# An antibody against a tyrosine-type recombinase/integrase

The antibody Fv studied here covers a surface of helices, strands and loops on a tyrosine-type recombinase/integrase from Enterobacterales. Acidic and basic side chains mingle there with small hydrophobic patches.

Target sequence: HFLNDLAGYTGSIITKTATQIIMLTGVRTQELRFARWEDINLEKKLWEIPAEVMKMKRPHIVPLSEQVITLFKQLEPISKHYPLVFIGRNDPRKPISKESINQVIELIGYKGRLTGHGFRHTMS

Starting antibody: VH: QVQLQQSGPRLVRPSQTLSLTCAISGDSVSDTTVAWSWIRQSPSRGLEWLGRTFYMERWVNEYAVSVKSRITVNPDTSRNQFTLQLNSVTPEDTALYYCARRPGTRNRNAFDYWGQGTLVTVSS VL: QSALTQPASVSGSPGQSITISCTGTSSEVVLGFKVTWYQQHPDKAPKVLLYYFDTRASGVSSRFSGSKSGNTASLTISGLQAEDQADYHCSSRALGRTYVFGGGTKLTVL

A model of the two together, with the target as the first chain:
Amino acid sequence: HFLNDLAGYTGSIITKTATQIIMLTGVRTQELRFARWEDINLEKKLWEIPAEVMKMKRPHIVPLSEQVITLFKQLEPISKHYPLVFIGRNDPRKPISKESINQVIELIGYKGRLTGHGFRHTMS
Amino acid sequence: QVQLQQSGPRLVRPSQTLSLTCAISGDSVSDTTVAWSWIRQSPSRGLEWLGRTFYMERWVNEYAVSVKSRITVNPDTSRNQFTLQLNSVTPEDTALYYCARRPGTRNRNAFDYWGQGTLVTVSS
Amino acid sequence: QSALTQPASVSGSPGQSITISCTGTSSEVVLGFKVTWYQQHPDKAPKVLLYYFDTRASGVSSRFSGSKSGNTASLTISGLQAEDQADYHCSSRALGRTYVFGGGTKLTVL
């Protein structure tokens, strides 16, 4: 449901893709924002989240579905030559802002709530 | 063209601190697309990655588990160099030490430029 | 004790093909497995031959090729020449944002 509404979102491809990956993997916003290409292994279908980002003693391994792999591949031509997967619009040394992701989630959630019973009537 | 020039003492006494410097030309130590590493080589252990520093929003340091408690890698932006400090050395730290660059592009799993090497002997 | 295992030595005659293996043995390496191959002549720093298992670095002869199967990467040198006599190292990413090297393989050209 939320993913269908997100499919209609026309904003930044990086922000859209980031939100899709959060929804499909359940990772925390800070874990997603600071993802590095070096931690993504598309052949092994794994994403390493380091212990320091998780505030844990050992790294957490996120298995990647084919849907999520496709989303990471969509970003390769955009950001593969930078360390971060989800680069900032104005500065590739920084990740996309937490506010940008929250705004997309809130916009889609607010739009869905606004058209609650009416999801069948409006889908823009 | 990137060049890495090493300097530092060749003899260090046990329990002292080993300190080496790697001066960079043709690139910046603060280049956000690359990382700066120290690697050593000994007959008994072969090549051994020790750690790295790089800039991504802030300076990031990552170290091999085997030396994590004793190692510091510091950038020096004013001199365009980075240093290795290894505390409490023993004769087992005798090795040929290299600095090396990890590129941020398609071959970021490799070390593409290496210093000339510095043989450090730890002996009384 | 390396988390990447290479044979200690291999030999071949000029014109032959030889293969050097690199096998990941720890879970940290196996889960992060991404192999780079280096050539090192005496008194020189290592030089990249192949990265990401099989992609040749700029200027590296097509006589050098790579492959992988499971947790083993292989470097093949075809048409062996005297100047190929060197040490060969593999390296891989490992979990925890670290890198490991194999023990190295000494290639002798007879």

All structures and binding effects below are computed, not measured. Numbering runs sequentially along each chain, and residues without a heavy-chain or light-chain label are the target's. Each mutant is compared with the parent sequence, the best design so far.

## Heavy-chain CDR-H2 and the light-chain loops

What is the net effect on binding of swapping heavy-chain E to P at position 57 and light-chain R to Y at position 97? The glutamate grazes F34, R93, K94 and P95. The arginine forms a salt bridge with D39 and rests against P50 and the like-charged R36.

Prediction: A net loss, so the parent sequence stays. The proline meets K94 and P95, while the tyrosine lies against R36, D39, E48 and P50. Losing the salt bridge may outweigh this packing, though either swap could contribute.

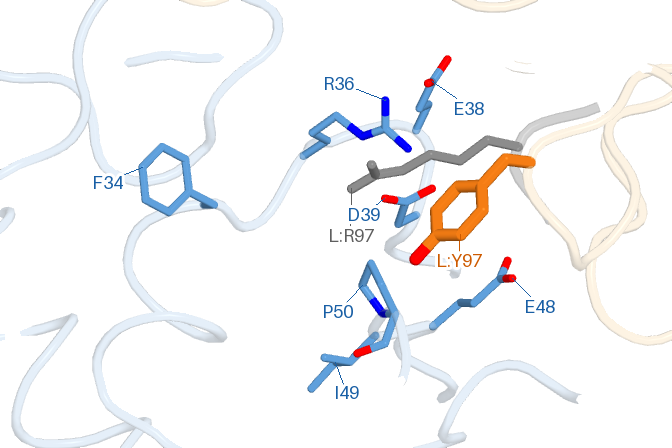
Light-chain R to Y at position 97, with the old side chain gray, the new one orange, and target residues including R36, D39, E48 and P50 blue. Here and below, any dashes link polar atoms that lie close in one sampled model; the text follows the consensus of the predictions, so the two can differ.

Is it harmful or helpful to swap heavy-chain M to L at position 56 and light-chain V to Y at position 30? The methionine contacts R36, P83 and L84, and the valine just reaches K44.

Prediction: Helpful, apparently, and both swaps enter the parent sequence. The leucine keeps P83 and L84, and the tyrosine brushes K44, L46 and I61, although light-chain N71 loses its hydrogen bond to K44. Leucine may fit its nonpolar patch with less flexibility than methionine, but neither swap can be credited alone.

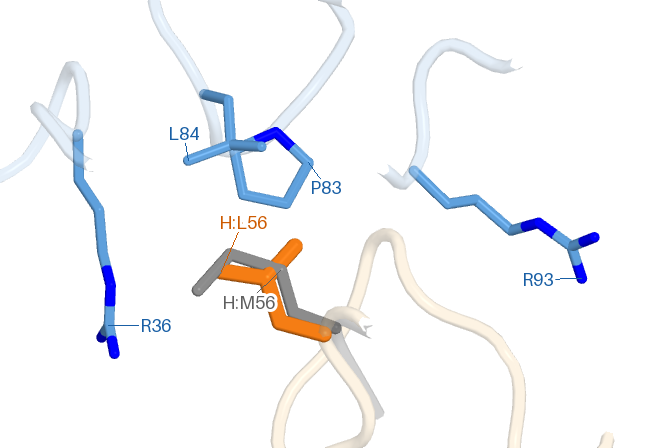
Heavy-chain M to L at position 56, beside R36, P83 and L84.

## Light-chain CDR-L3 and the loops around it

What is swapping light-chain Y to F at position 52 and light-chain R to K at position 97 likely to do to binding? The tyrosine has no steady target contact, while the arginine pairs with D39.

Prediction: Likely diminish it greatly, and neither swap is kept. No reliable bound arrangement emerges. Lysine preserves the charge, so arginine's reach and hydrogen-bonding geometry may matter, although the other swap clouds that inference.

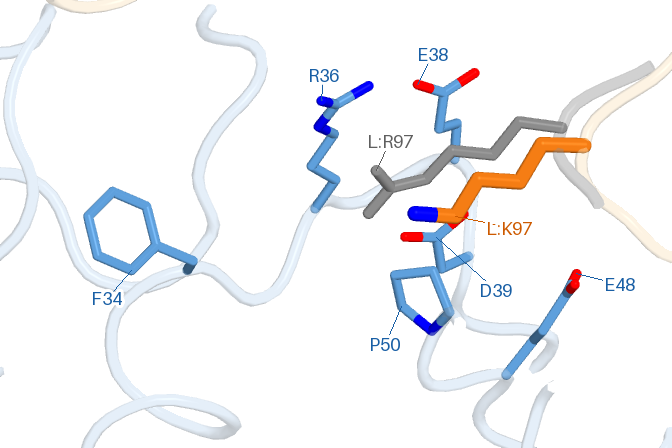
Light-chain R to K at position 97, overlaid on the parent's pose near R36, E38 and D39.

How does binding change overall with heavy-chain T to D at position 32 and light-chain R to N at position 97? The threonine rests on target R93, and the arginine touches R36, D39 and P50.

Prediction: A large net loss, leaving the parent sequence unchanged. The antibody cannot be placed with confidence. Short, neutral asparagine cannot replace the salt bridge, which may be part of the cause.

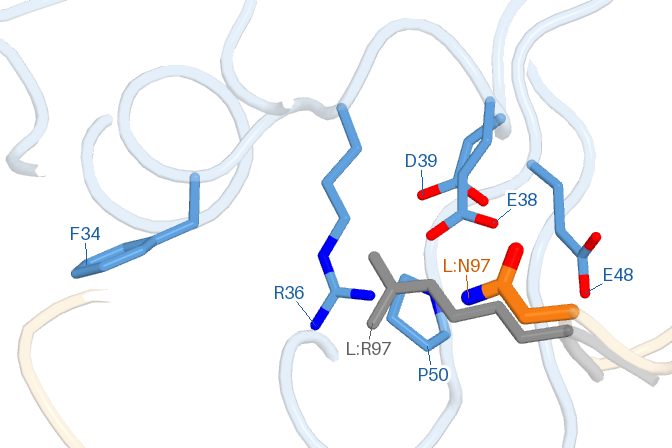
Light-chain R to N at position 97, overlaid on the parent's pose near R36, D39 and P50.

Is light-chain R to V at position 97 harmful or helpful on its own? Here the only residue replaced is the arginine paired with D39.

Prediction: Very harmful, apparently, and the swap is dropped. The bound pose is uncertain, but a lone swap ties the loss to this position. Small, nonpolar valine probably makes a poor partner for the acidic site.

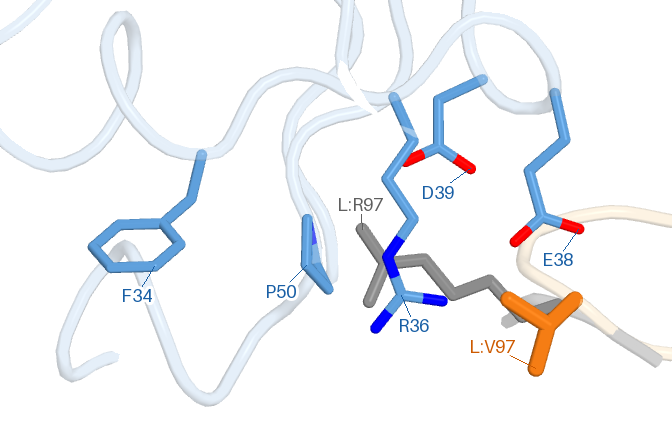
Light-chain R to V at position 97, overlaid on the parent's pose near E38, D39 and P50.

## Heavy-chain CDR-H1 and CDR-H2, with light-chain CDR-L3

What are heavy-chain T to Q at position 32 and heavy-chain L to F at position 56 likely to do to binding? The threonine contacts target R93, and the leucine sits against P83 and L84.

Prediction: Likely diminish it sharply, so the parent sequence stands. Both replacements are bulkier and might crowd the interface, but there is no dependable pose to show this.

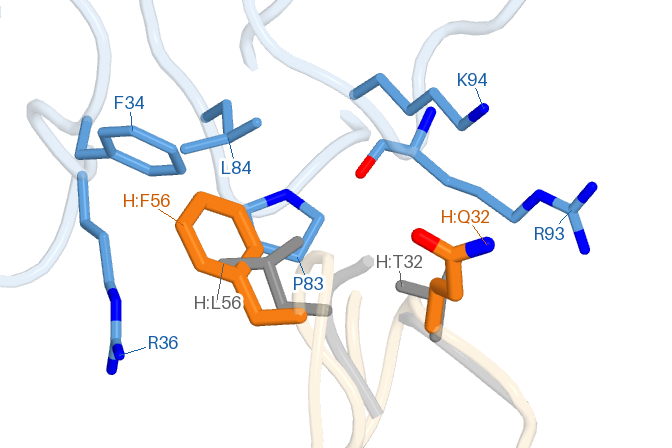
Heavy-chain T to Q at position 32 and L to F at position 56, overlaid on the parent's pose near P83, L84 and R93.

What is the net effect of light-chain R to Y at position 97 by itself? The arginine lies against R36 and P50 and bridges to D39.

Prediction: A large net loss in binding, and the swap is discarded. No trustworthy pose is found. An aromatic ring seems no better than valine at replacing the charged contact.

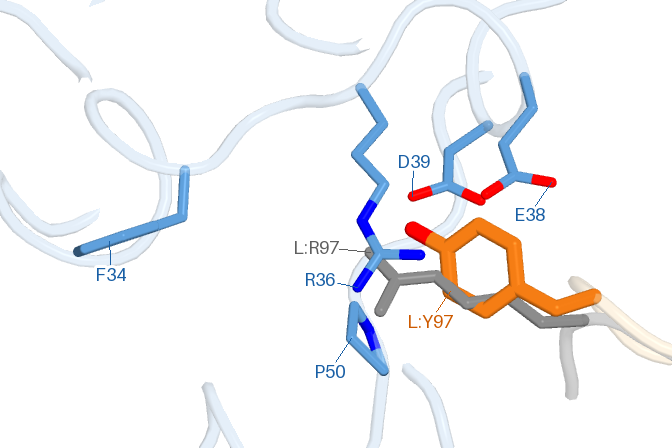
Light-chain R to Y at position 97, overlaid on the parent's pose near R36, D39 and P50.

Is heavy-chain L to P at position 56, together with heavy-chain E to R at position 57, harmful or helpful? The leucine touches P83 and L84, and the glutamate touches K94.

Prediction: Strongly harmful, apparently, so neither carries forward. The proline only skims R36, the arginine settles against F34, and heavy-chain T32 leaves target R93. Lost hydrophobic packing and a loop constrained by proline are plausible causes, as is the charge reversal.

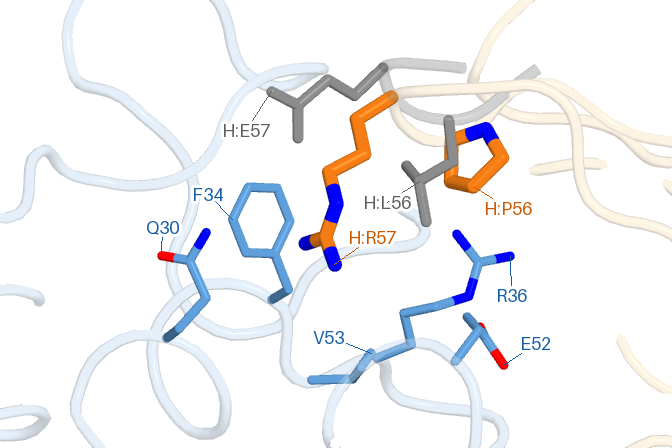
Heavy-chain L to P at position 56 and E to R at position 57, with the parent overlaid on the mutant's pose near F34, R36 and E52.

## Heavy-chain CDR-H3 and the light-chain contacts

What are heavy-chain N to D at position 107 and light-chain L to Y at position 31 likely to do to binding? The asparagine lacks a stable target contact, and the leucine lightly touches N41, K44, L46 and I61.

Prediction: Likely enhance it, and both join the parent sequence. The aspartate hydrogen-bonds to H81, and the tyrosine packs against L46 and I61. Heavy-chain T105 and R106 gain contacts with Y82 and W37, respectively, while some others fade. A better hydrogen-bond acceptor and fuller cover of the hydrophobic strand surface may both help.

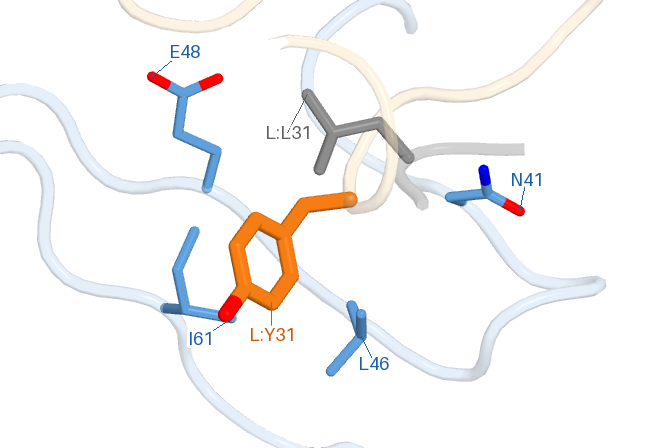
Light-chain L to Y at position 31, beside N41, L46, E48 and I61.

What is the net effect of heavy-chain R to T at position 106 with light-chain R to L at position 97? The first arginine contacts W37, forms a salt bridge with E76 and shares a backbone hydrogen bond with K80. The second pairs with D39.

Prediction: A large net loss in binding, and the parent sequence stays. The threonine retains W37 and K80 and the leucine meets E48 and P50, but the pose shifts and light-chain Y31 leaves L46 and I61. Removing both salt bridges may loosen the antibody's anchoring.

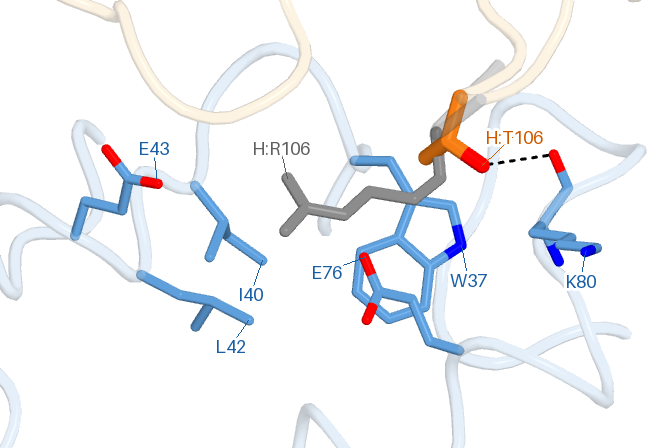
Heavy-chain R to T at position 106, beside W37, E76 and K80.

Is it harmful or helpful to combine heavy-chain R to P at position 102 with light-chain G to N at position 96? The arginine makes a salt bridge with E38, and the glycine's backbone hydrogen-bonds to E48.

Prediction: Very harmful, apparently, and both are dropped. The asparagine keeps the E48 bond and adds one to the backbone of A51. The proline makes no lasting contact, and heavy-chain R106 loses its E76 packing and K80 backbone bond, suggesting a distorted CDR-H3.

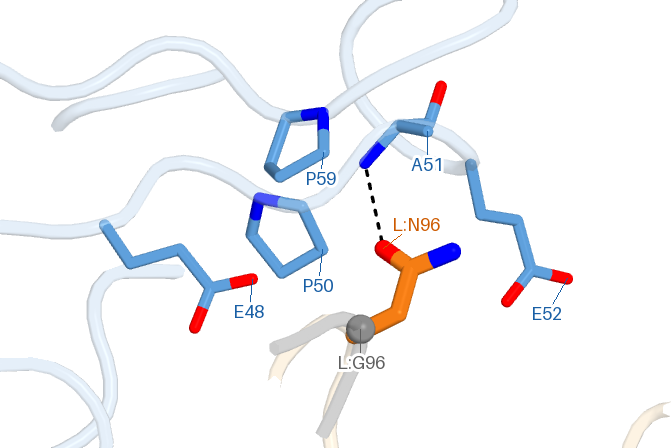
Light-chain G to N at position 96, beside E48, P50 and A51.

What is light-chain R to K at position 93 likely to do to binding? The arginine forms salt bridges with E38, D39 and E48 and hydrogen-bonds to the E38 backbone.

Prediction: Likely little or nothing, so the parent sequence is retained. The lysine touches E38 and keeps only the E48 bridge. Its positive charge, along with contacts gained elsewhere to F34 and P95, may make up the difference.

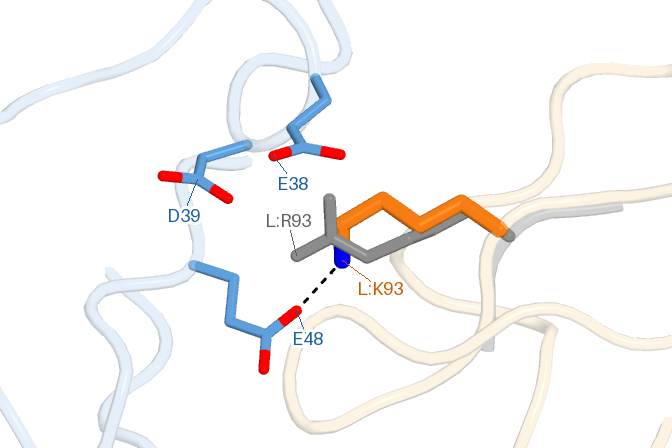
Light-chain R to K at position 93, beside E38, D39 and E48.

What is the net effect of heavy-chain G to T at position 104? The glycine makes only glancing contact with E38 and P83.

Prediction: A net gain in binding, and this mutant becomes the parent sequence. The threonine hydrogen-bonds to R36 and nestles against E38. Filling this space with a small polar side chain seems to outweigh the E38 salt bridges lost by heavy-chain R102 and light-chain R93.

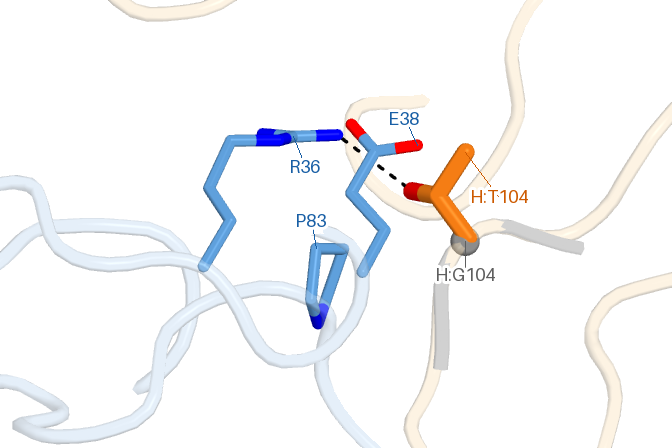
Heavy-chain G to T at position 104, beside R36, E38 and P83.

Is heavy-chain D to G at position 107, with light-chain R to Y at position 93, harmful or helpful? The aspartate hydrogen-bonds to H81 and, backbone to backbone, to K80. The arginine bridges to D39 and E48.

Prediction: Harmful, apparently, and neither is kept. The glycine has no steady contact, and the tyrosine offers only a hydrogen bond to E48. The lost polar contacts probably outweigh gains elsewhere, though the swaps' effects cannot be separated.

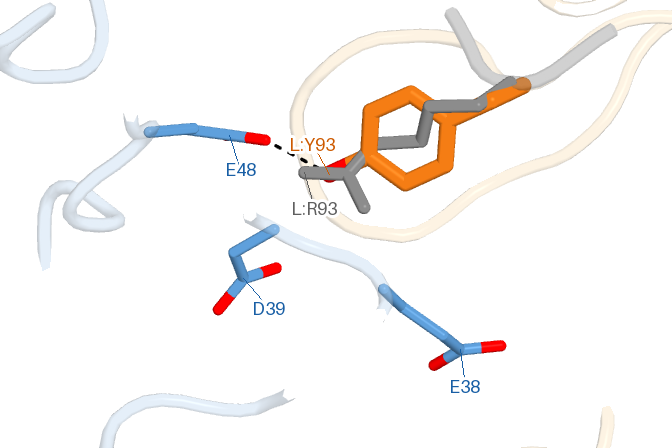
Light-chain R to Y at position 93, beside E38, D39 and E48.

## The whole interface

The best design carries heavy-chain L56, T104 and D107 with light-chain Y30 and Y31. It is predicted to bind far better than the starting antibody, with a confidently modelled interface.

Final sequence: VH: QVQLQQSGPRLVRPSQTLSLTCAISGDSVSDTTVAWSWIRQSPSRGLEWLGRTFYLERWVNEYAVSVKSRITVNPDTSRNQFTLQLNSVTPEDTALYYCARRPTTRDRNAFDYWGQGTLVTVSS VL: QSALTQPASVSGSPGQSITISCTGTSSEVYYGFKVTWYQQHPDKAPKVLLYYFDTRASGVSSRFSGSKSGNTASLTISGLQAEDQADYHCSSRALGRTYVFGGGTKLTVL

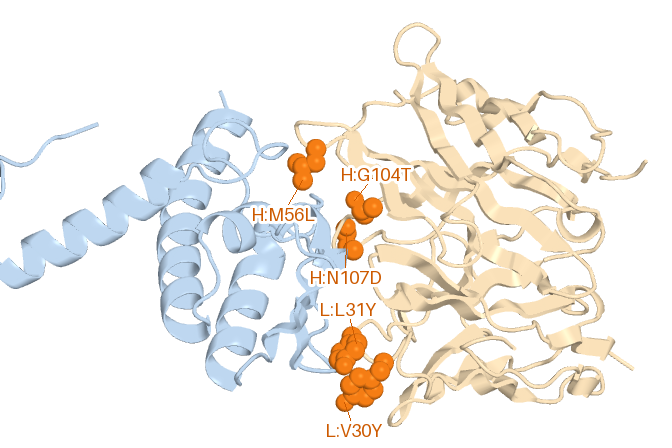
The final complex, with the target pale blue, the antibody pale orange, and side chains that differ from the start as orange spheres.

The predictions favor positive side chains facing the acidic cluster of E38, D39 and E48. Light-chain position 97 most clearly wants arginine, since every mutant lacking it fares worse, whereas light-chain position 93 tolerates lysine. Threonine at heavy-chain position 104, reaching R36, is the only gain traced to a single swap.

Paired swaps give less certain support to leucine at heavy-chain position 56 near L84, tyrosine at light-chain position 31 over L46 and I61, arginine at heavy-chain position 106 by E76, and aspartate at heavy-chain position 107 by H81. The predictions argue against neutral replacements for the salt-bridging arginines and, more tentatively, against proline at heavy-chain position 56 or 102 and added bulk at heavy-chain positions 32 and 56 together.